The target, a bacterial colanic acid biosynthesis acetyltransferase: MTAELDIAGNRRSPKYRRRELIERVLWGLCQPLFRFSPRHLYGWRNLLLRLFGAQIGRQVQVYPSARIFLPSLLAVGDQTTIGPDTRLYNLGPLRIGARVTVSQGAHLCGGSHDDADPAFRLIRAQIRLDDGCWICADAFVGPSVTIGTGAVLGARAVAMRDVPAWQVHAGNPARYIRDRRLADRSSPSQ

The starting design, a 65-residue minibinder: MSEKERELSKDIREQMELVFEHADEFSPKYLRRVRGFIKLIYENYPELISEEEYESYLERIDELL

This is the structural model for those sequences.
């Protein structure tokens, strides 16, 4: 008996619940209203996201070229920026905290497959970006990863494991570089 | 036609294929919302949907209602 990949069977299998199918269609048809909106109309895009079930905080800035797969699974805290050409591929819950920066081209990937599964079934995983973290340009955050409070994931880095709070990680795979230290604005002038 | 416009046009066609393939999953309420979006897109972004596609989509949705 030999185990073999059944890609044809996977392609025929139902991949979405009915509710997700309807959301995907309606959100997809909404995209011209989102993606052609003027850059500075942040409130308009936040309204569209909320209408589709996203939890969007105050003073959130989402660029028109950001790609969000399922708004109903998205939560974004206050003062967070979602930069241009980002991919929020949220097949599972995507929780982004307050004062987070997701820089241009960053990719948050909530979908995977188990390489040992002959049915090649889709895995829907959560991603968490905790308050104050910074996902630098073109970085990749893999499924089930948490980027801790105040952490930095460097440009073009690939995080396939959690990044602890207040650490800077870089590279592919991302590795610890140093602790993040914010400048002391109250230093004595003596 | 920009690359962004080509992507959106393709995406719209794919969504409409899903609607028609799974028509029994769409209540009249949701079919009317789909129709509303198609009309709004055609009126404001006519480069994304050809006149032939537009008329076909509306006719097919109305047959389901």
């Amino acid at each position: 008996m030999t185990a073999e990949l059944d890609i044809a069977g996977n392609r025929r299998s139902p991949k979405y619940r009915r509710r997700e199918l309807i959301e995907r269609v309606l959100w997809g048809l909404c995209q011209p209203l989102f993606r052609f909106s003027p850059r500075h109309l942040y409130g308009w895009r936040n309204l569209l996201l909320r209408l589709f079930g996203a939890q969007i905080g105050r003073q959130v800035q989402v660029y028109p070229s950001a790609r969000i797969f399922l708004p109903s699974l998205l939560a974004v805290g206050d003062q967070t920026t979602i930069g241009p050409d980002t991919r929020l591929y949220n097949l599972g819950p995507l929780r982004i905290g307050a004062r987070v920066t997701v820089s241009q081209g960053a990719h948050l990937c909530g979908g995977s497959h188990d390489d040992a599964d002959p049915a090649f079934r889709l895995i829907r995983a959560q991603i968490r970006l905790d308050d104050g973290c910074w996902i630098c340009a073109d970085a990749f955050v893999g499924p089930s990863v948490t980027i801790g409070t105040g952490a930095v994931l460097g440009a073009r880095a690939v995080a396939m494991r959690d990044v602890p709070a207040w650490q800077v990680h870089a590279g592919n795979p991302a590795r610890y570089i140093r602790d993040r230290r914010l400048a002391d604005r109250s230093s004595p002038s003596q | 036609m920009s690359e962004k416009e080509r992507e959106l046009s393709k995406d719209i066609r794919e969504q409409m294929e899903l609607v028609f393939e799974h028509a029994d999953e769409f209540s009249p309420k949701y079919l009317r919302r789909v129709r509303g979006f198609i009309k709004l897109i055609y009126e404001n972004y006519p480069e994304l949907i050809s006149e032939e596609e537009y008329e076909s989509y509306l006719e097919r949705i109305d047959e389901l209602l």

The site is a mostly hydrophobic helical surface on the target, including Leu21, Ile22, Val25, Leu26, Leu29, Pro32, Leu33 and Phe36. The target's Arg18 lies at one end, with Arg35 and the loop residue Arg67 at the other. All structures here are predictions, and every outcome is computed from them, not measured.

Each step is compared with the reference, the best design so far. Substituted residues belong to the binder, and the residues they touch belong to the target.

Q: Gln15, in the binder's first helix, lies against Val25, Gly28 and Leu29. What happens with methionine in its place?

A: The design ranks worse. It adopts a different pose, with Met15 against the target's Trp44, Leu47 and Leu48. The greasier side chain may favor a competing hydrophobic patch in this background.

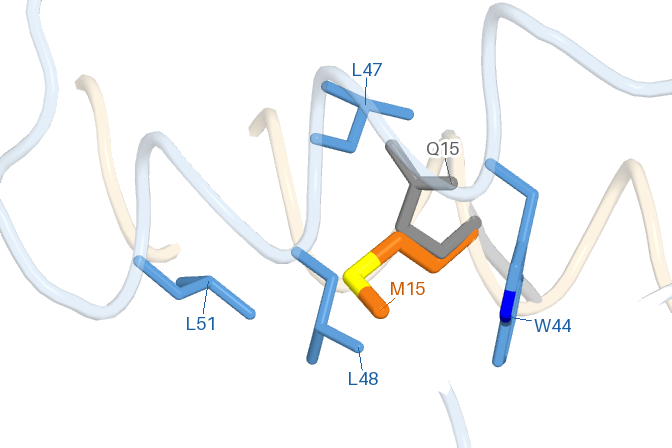
Methionine in place of Gln15 by target Trp44, Leu47, Leu48 and Leu51, with the old binder overlaid on the new pose (old side chain gray, new orange, target blue). Each close-up shows one of several predicted models, with close polar atoms joined by dashes; the discussion ignores those that don't recur across predictions.

Q: Glu5 only grazes Phe36, while Val34 in the second helix rests on Leu29. What about arginine in place of Glu5 and proline in place of Val34?

A: The pair is predicted to be severely damaging, and no reliable pose emerges. Proline probably disrupts the helix, though arginine's share cannot be separated.

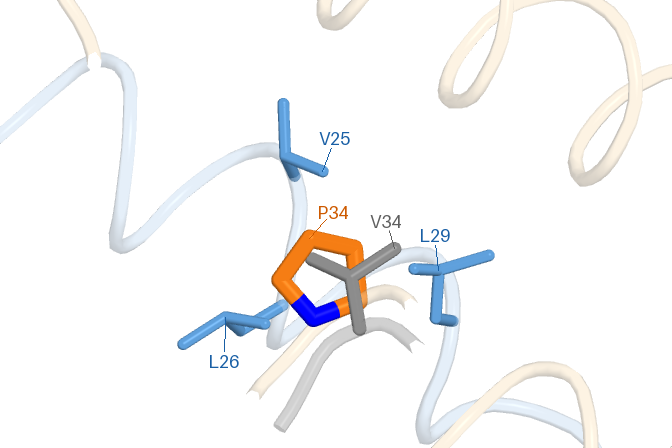
Proline in place of Val34, with target Val25, Leu26 and Leu29.

Q: Ile41, in the second helix, touches Leu29 and Pro32. How does aspartate fare there?

A: It scores far above the reference and is carried forward. Asp41 keeps only Pro32. Binder Leu8 gains Pro32 and binder Leu48 gains Phe36, while binder Tyr30 and Leu40 lose Leu26 and Leu33. The shorter side chain may let the helices settle differently, but the contacts do not explain so large a gain.

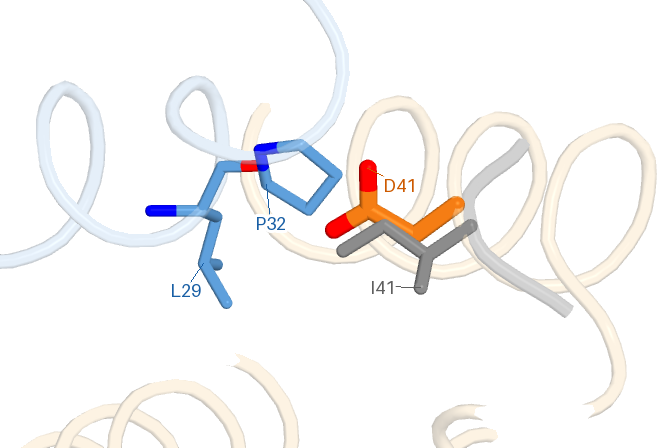
Aspartate in place of Ile41, with target Leu29 and Pro32.

Q: Tyr30, in the second helix, now touches Ile22. What does glutamate in its place do?

A: The ranking barely moves, so the reference stays. Glu30 keeps Ile22 and forms a salt bridge with Arg18, and binder Ile12 reaches Leu29. An exposed ion pair may gain little over solvation by water.

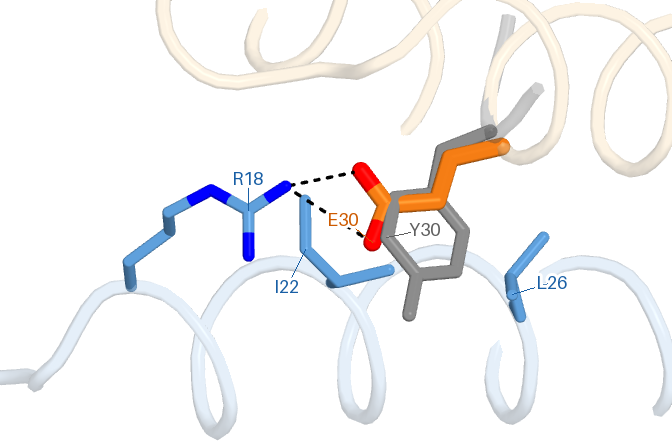
Glutamate in place of Tyr30, with target Arg18, Ile22 and Leu26.

Q: Tyr30 touches Ile22, and Asp41 touches Pro32. What follows from histidine in place of Tyr30 and leucine in place of Asp41?

A: This variant underperforms badly in silico. His30 retains Ile22, Leu41 touches both Leu29 and Pro32, and binder Leu18 gains Arg24. These contacts do not account for the drop, and neither substitution can be blamed alone.

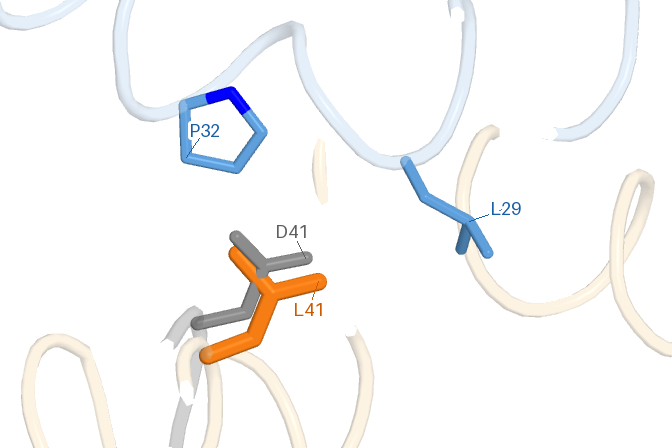
Leucine in place of Asp41, with target Leu29 and Pro32.

Q: Glu7, in the first helix, forms salt bridges with Arg35 and Arg67. What if aspartate replaces it?

A: The change is predicted to be tolerated, without displacing the reference. The shorter acid reaches only Arg67, and binder Ile12 gains Leu29. The Arg35 bridge appears dispensable.

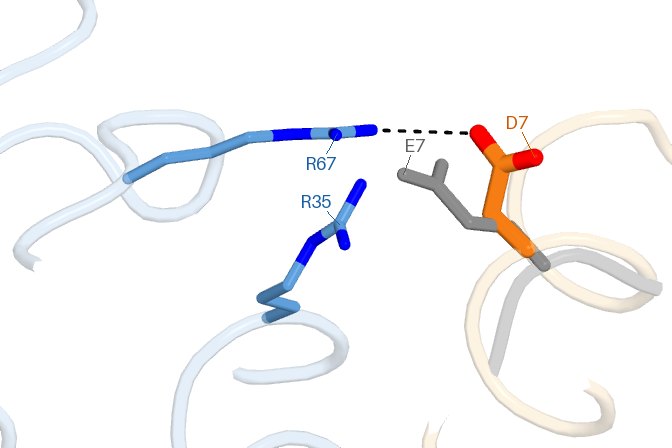
Aspartate in place of Glu7, with target Arg35 and Arg67.

Q: Glu25, at the end of the first helix, lies against Arg18 and Leu21. How does glutamine compare?

A: It scores level with the reference and is not kept. Gln25 holds both contacts and adds a backbone hydrogen bond to Arg18, while binder Leu18 gains Arg24. Charge seems unimportant here.

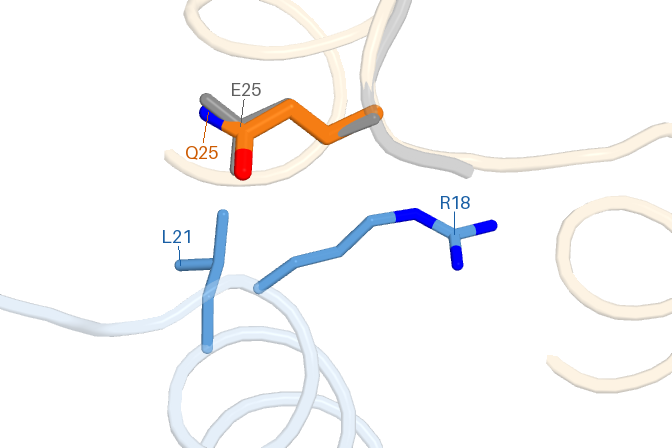
Glutamine in place of Glu25, with target Arg18 and Leu21.

Q: What about lysine in place of Glu7, the partner of Arg35 and Arg67?

A: The ranking is essentially unchanged, and the reference stands. Both bridges disappear and Lys7 sits near the like-charged Arg67, suggesting that these peripheral charges count for little.

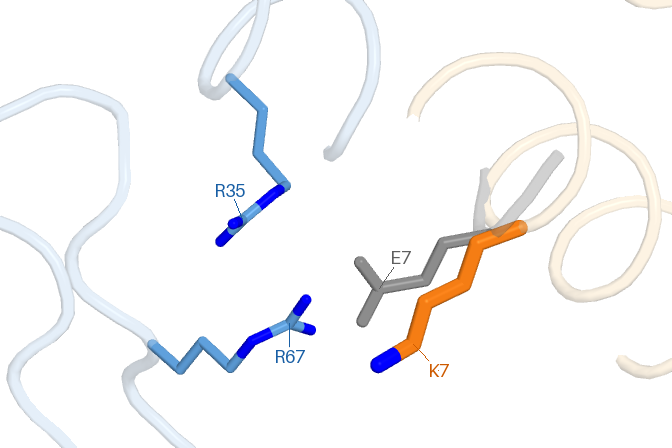
Lysine in place of Glu7, with target Arg35 and Arg67.

Q: Gln15 touches Val25, Gly28 and Leu29, and Tyr30 touches Ile22. With Asp41 present, what comes of methionine in place of Gln15 plus glutamate in place of Tyr30?

A: The pair is predicted to be advantageous and becomes the reference. Met15 keeps glutamine's partners and adds Arg24, while Glu30 touches Ile22 and bridges to Arg18. Binder Ile12 and Leu40 gain Leu29 and Leu33.

Glu30 alone made no difference, so methionine appears to help in this background, probably by covering the hydrophobic surface around Gly28. Its earlier change of pose shows how much context matters.

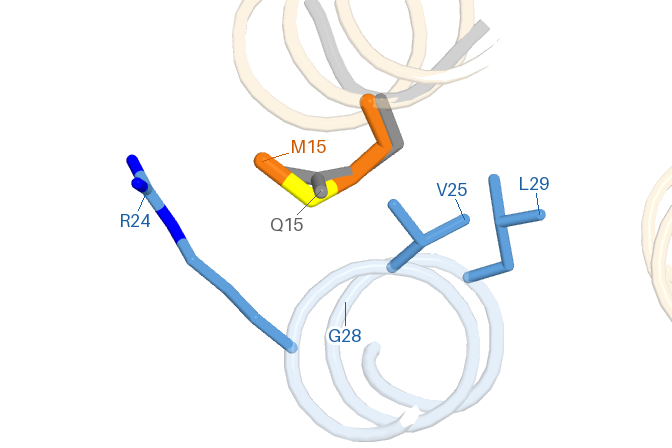
Methionine in place of Gln15, with target Arg24, Val25, Gly28 and Leu29.

Q: Phe26, in the loop after the first helix, nestles against Leu21, Ile22 and Val25. How does tyrosine do there?

A: It ranks worse. Tyr26 keeps only Ile22, and binder Glu25 and Val34 lose Leu21 and Leu29. The added hydroxyl probably suits this nonpolar patch poorly and shifts the ring.

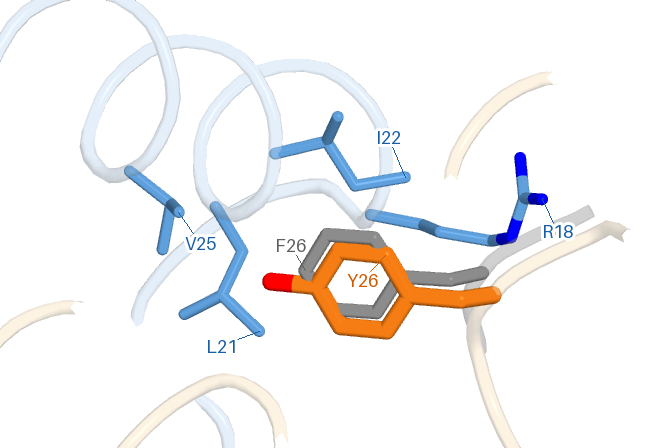
Tyrosine in place of Phe26, with target Arg18, Leu21, Ile22 and Val25.

Q: Glu25 touches Leu21 and makes a backbone hydrogen bond to Arg18, while the loop residue Tyr45 covers Pro32 and Phe36. What about leucine in place of Glu25 and phenylalanine in place of Tyr45?

A: The pair scores on a par with the reference, which stays. Leu25 keeps the backbone bond but loses Leu21, and Phe45 adds Leu33. Neither the acid nor the hydroxyl seems essential.

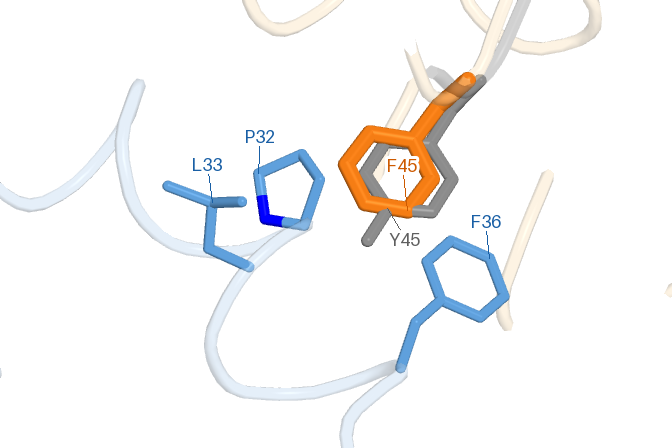
Phenylalanine in place of Tyr45, with target Pro32, Leu33 and Phe36.

Q: In the second helix, Arg33 touches Leu26 and Leu40 touches Leu33. What happens with methionine in place of Arg33 and isoleucine in place of Leu40?

A: The result is a computed tie, and neither is kept. Both contacts persist, so methionine probably stands in for arginine's hydrocarbon stem.

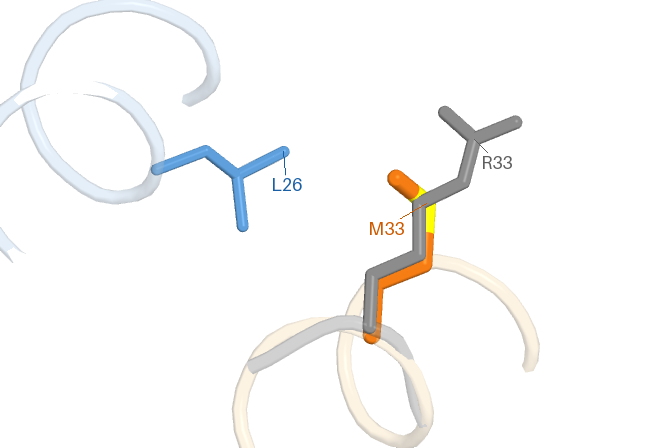
Methionine in place of Arg33, with target Leu26.

Q: Leu18, in the first helix, touches Leu21 and Val25, which Phe26 also covers along with Ile22. What about tryptophan in place of Leu18 and lysine in place of Phe26?

A: The design scores far below the reference and has no dependable pose. Tryptophan may crowd the patch, and lysine would put charge against nonpolar residues. Either could be responsible.

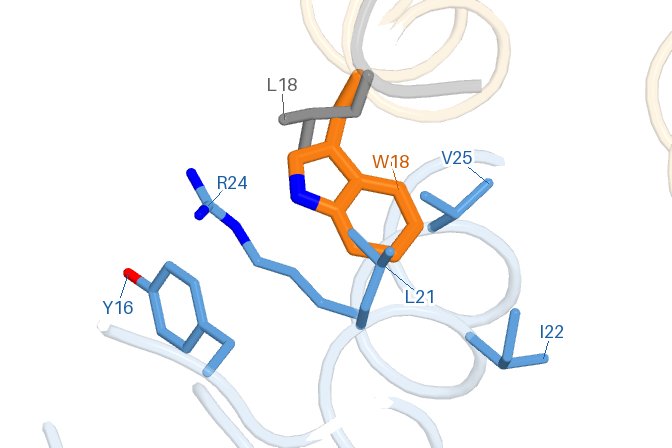
Tryptophan in place of Leu18, overlaid on the earlier pose, with target Tyr16, Leu21, Ile22, Arg24 and Val25.

Q: Leu40 rests on Leu33. What does isoleucine in its place do alone?

A: It is predicted to be neutral, and the reference holds. Ile40 still touches Leu33, which apparently accepts either branching pattern.

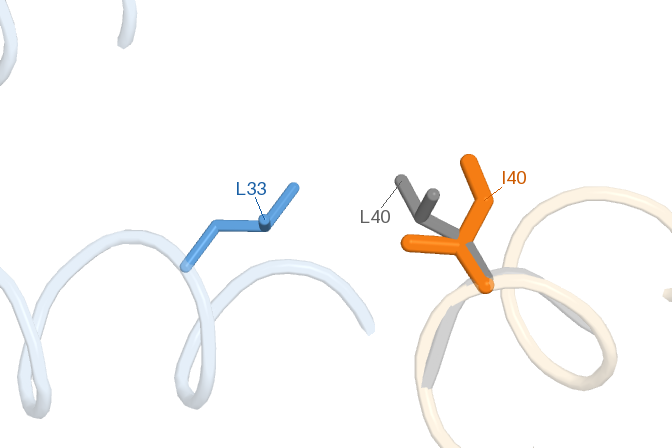
Isoleucine in place of Leu40, with target Leu33.

Q: Met16 and Val34 meet Leu29 from different helices. What follows from phenylalanine in place of Met16 and leucine in place of Val34?

A: The variant ranks far worse. Phe16 retains Leu29, Leu34 moves to Leu26, and binder Asp11 gains a bridge to Arg35. The extra bulk may upset the fit around Leu29, though the two effects cannot be separated.

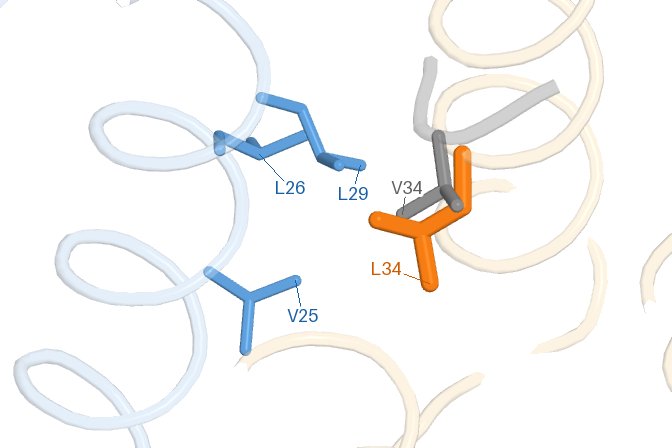
Leucine in place of Val34, with target Val25, Leu26 and Leu29.

Q: Leu8, in the first helix, touches Gln31, Pro32, Arg35 and Phe36, and Asp41 touches Pro32. What about serine in place of Leu8 and isoleucine in place of Asp41?

A: The variant matches the reference in silico and is not adopted. Ser8 keeps Phe36 and hydrogen bonds to Arg35, Ile41 touches Leu29 and Pro32, and binder Tyr45 gains Leu33. Aspartate is thus not indispensable here, although the substitutions may offset each other.

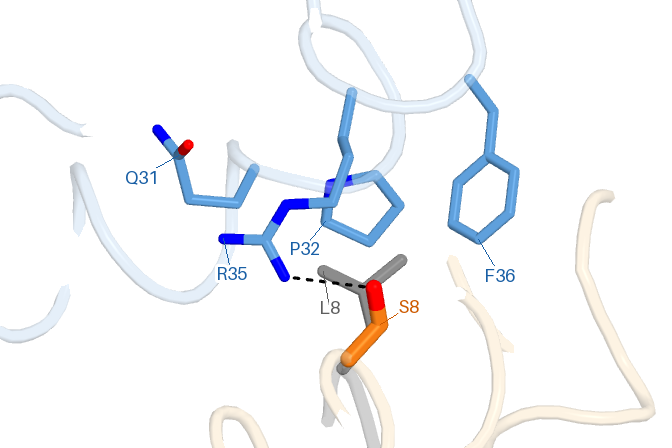
Serine in place of Leu8, with target Gln31, Pro32, Arg35 and Phe36.

Q: Leu8 spans Gln31, Pro32, Arg35 and Phe36, while Tyr45 covers Pro32 and Phe36. How do isoleucine in place of Leu8 and histidine in place of Tyr45 fare?

A: They are predicted to be tolerated, with no gain. Ile8 loses Gln31, His45 keeps only Phe36, and binder Asp11 bridges to Arg67. This end of the interface seems forgiving.

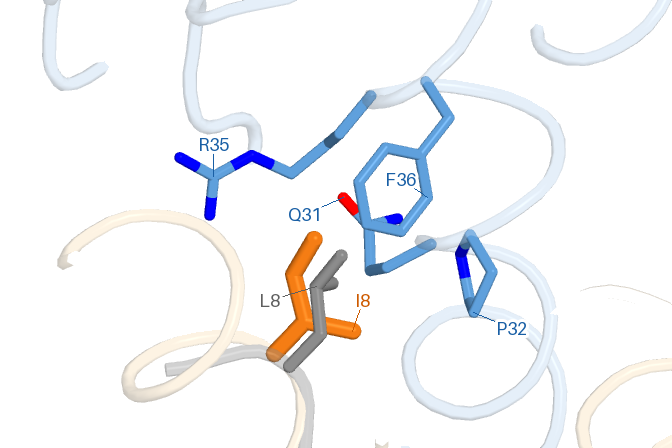
Isoleucine in place of Leu8, with target Gln31, Pro32, Arg35 and Phe36.

The best design carries Met15, Glu30 and Asp41, has a confidently predicted interface, and ranks far better than the start: MSEKERELSKDIREMMELVFEHADEFSPKELRRVRGFIKLDYENYPELISEEEYESYLERIDELL

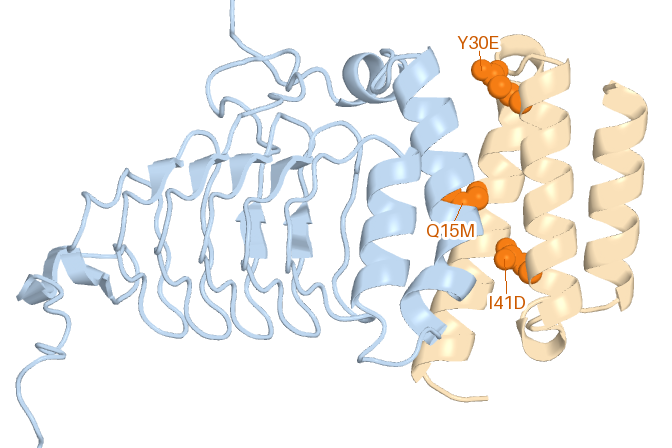
The final complex, with the target pale blue, the binder pale orange and the changed side chains as orange spheres.

The predictions favor a closely fitted hydrophobic face over the target's helix. Binder Leu18, Val19 and Phe26 cover the patch formed by target Leu21, Ile22 and Val25. Binder Ile12, Met16, Val34 and Phe37 surround target Leu29, and binder Leu8, Tyr45 and Leu48 cover target Pro32 and Phe36.

Binder position 26 does best with phenylalanine among the residues tried, and position 15 favors methionine when Glu30 and Asp41 accompany it. Aspartate at 41 gives the largest computed gain, though its advantage may depend on context. Positions 7, 8, 25, 33, 40 and 45 accept the alternatives tried, and salt bridges to the target's arginines appear to add little.

The predictions argue against tyrosine at binder position 26 and against methionine at 15 in the starting background. On the evidence of paired substitutions only, they also disfavor lysine at 26, proline at 34, extra bulk at 16, 18 or 34, and His30 combined with Leu41.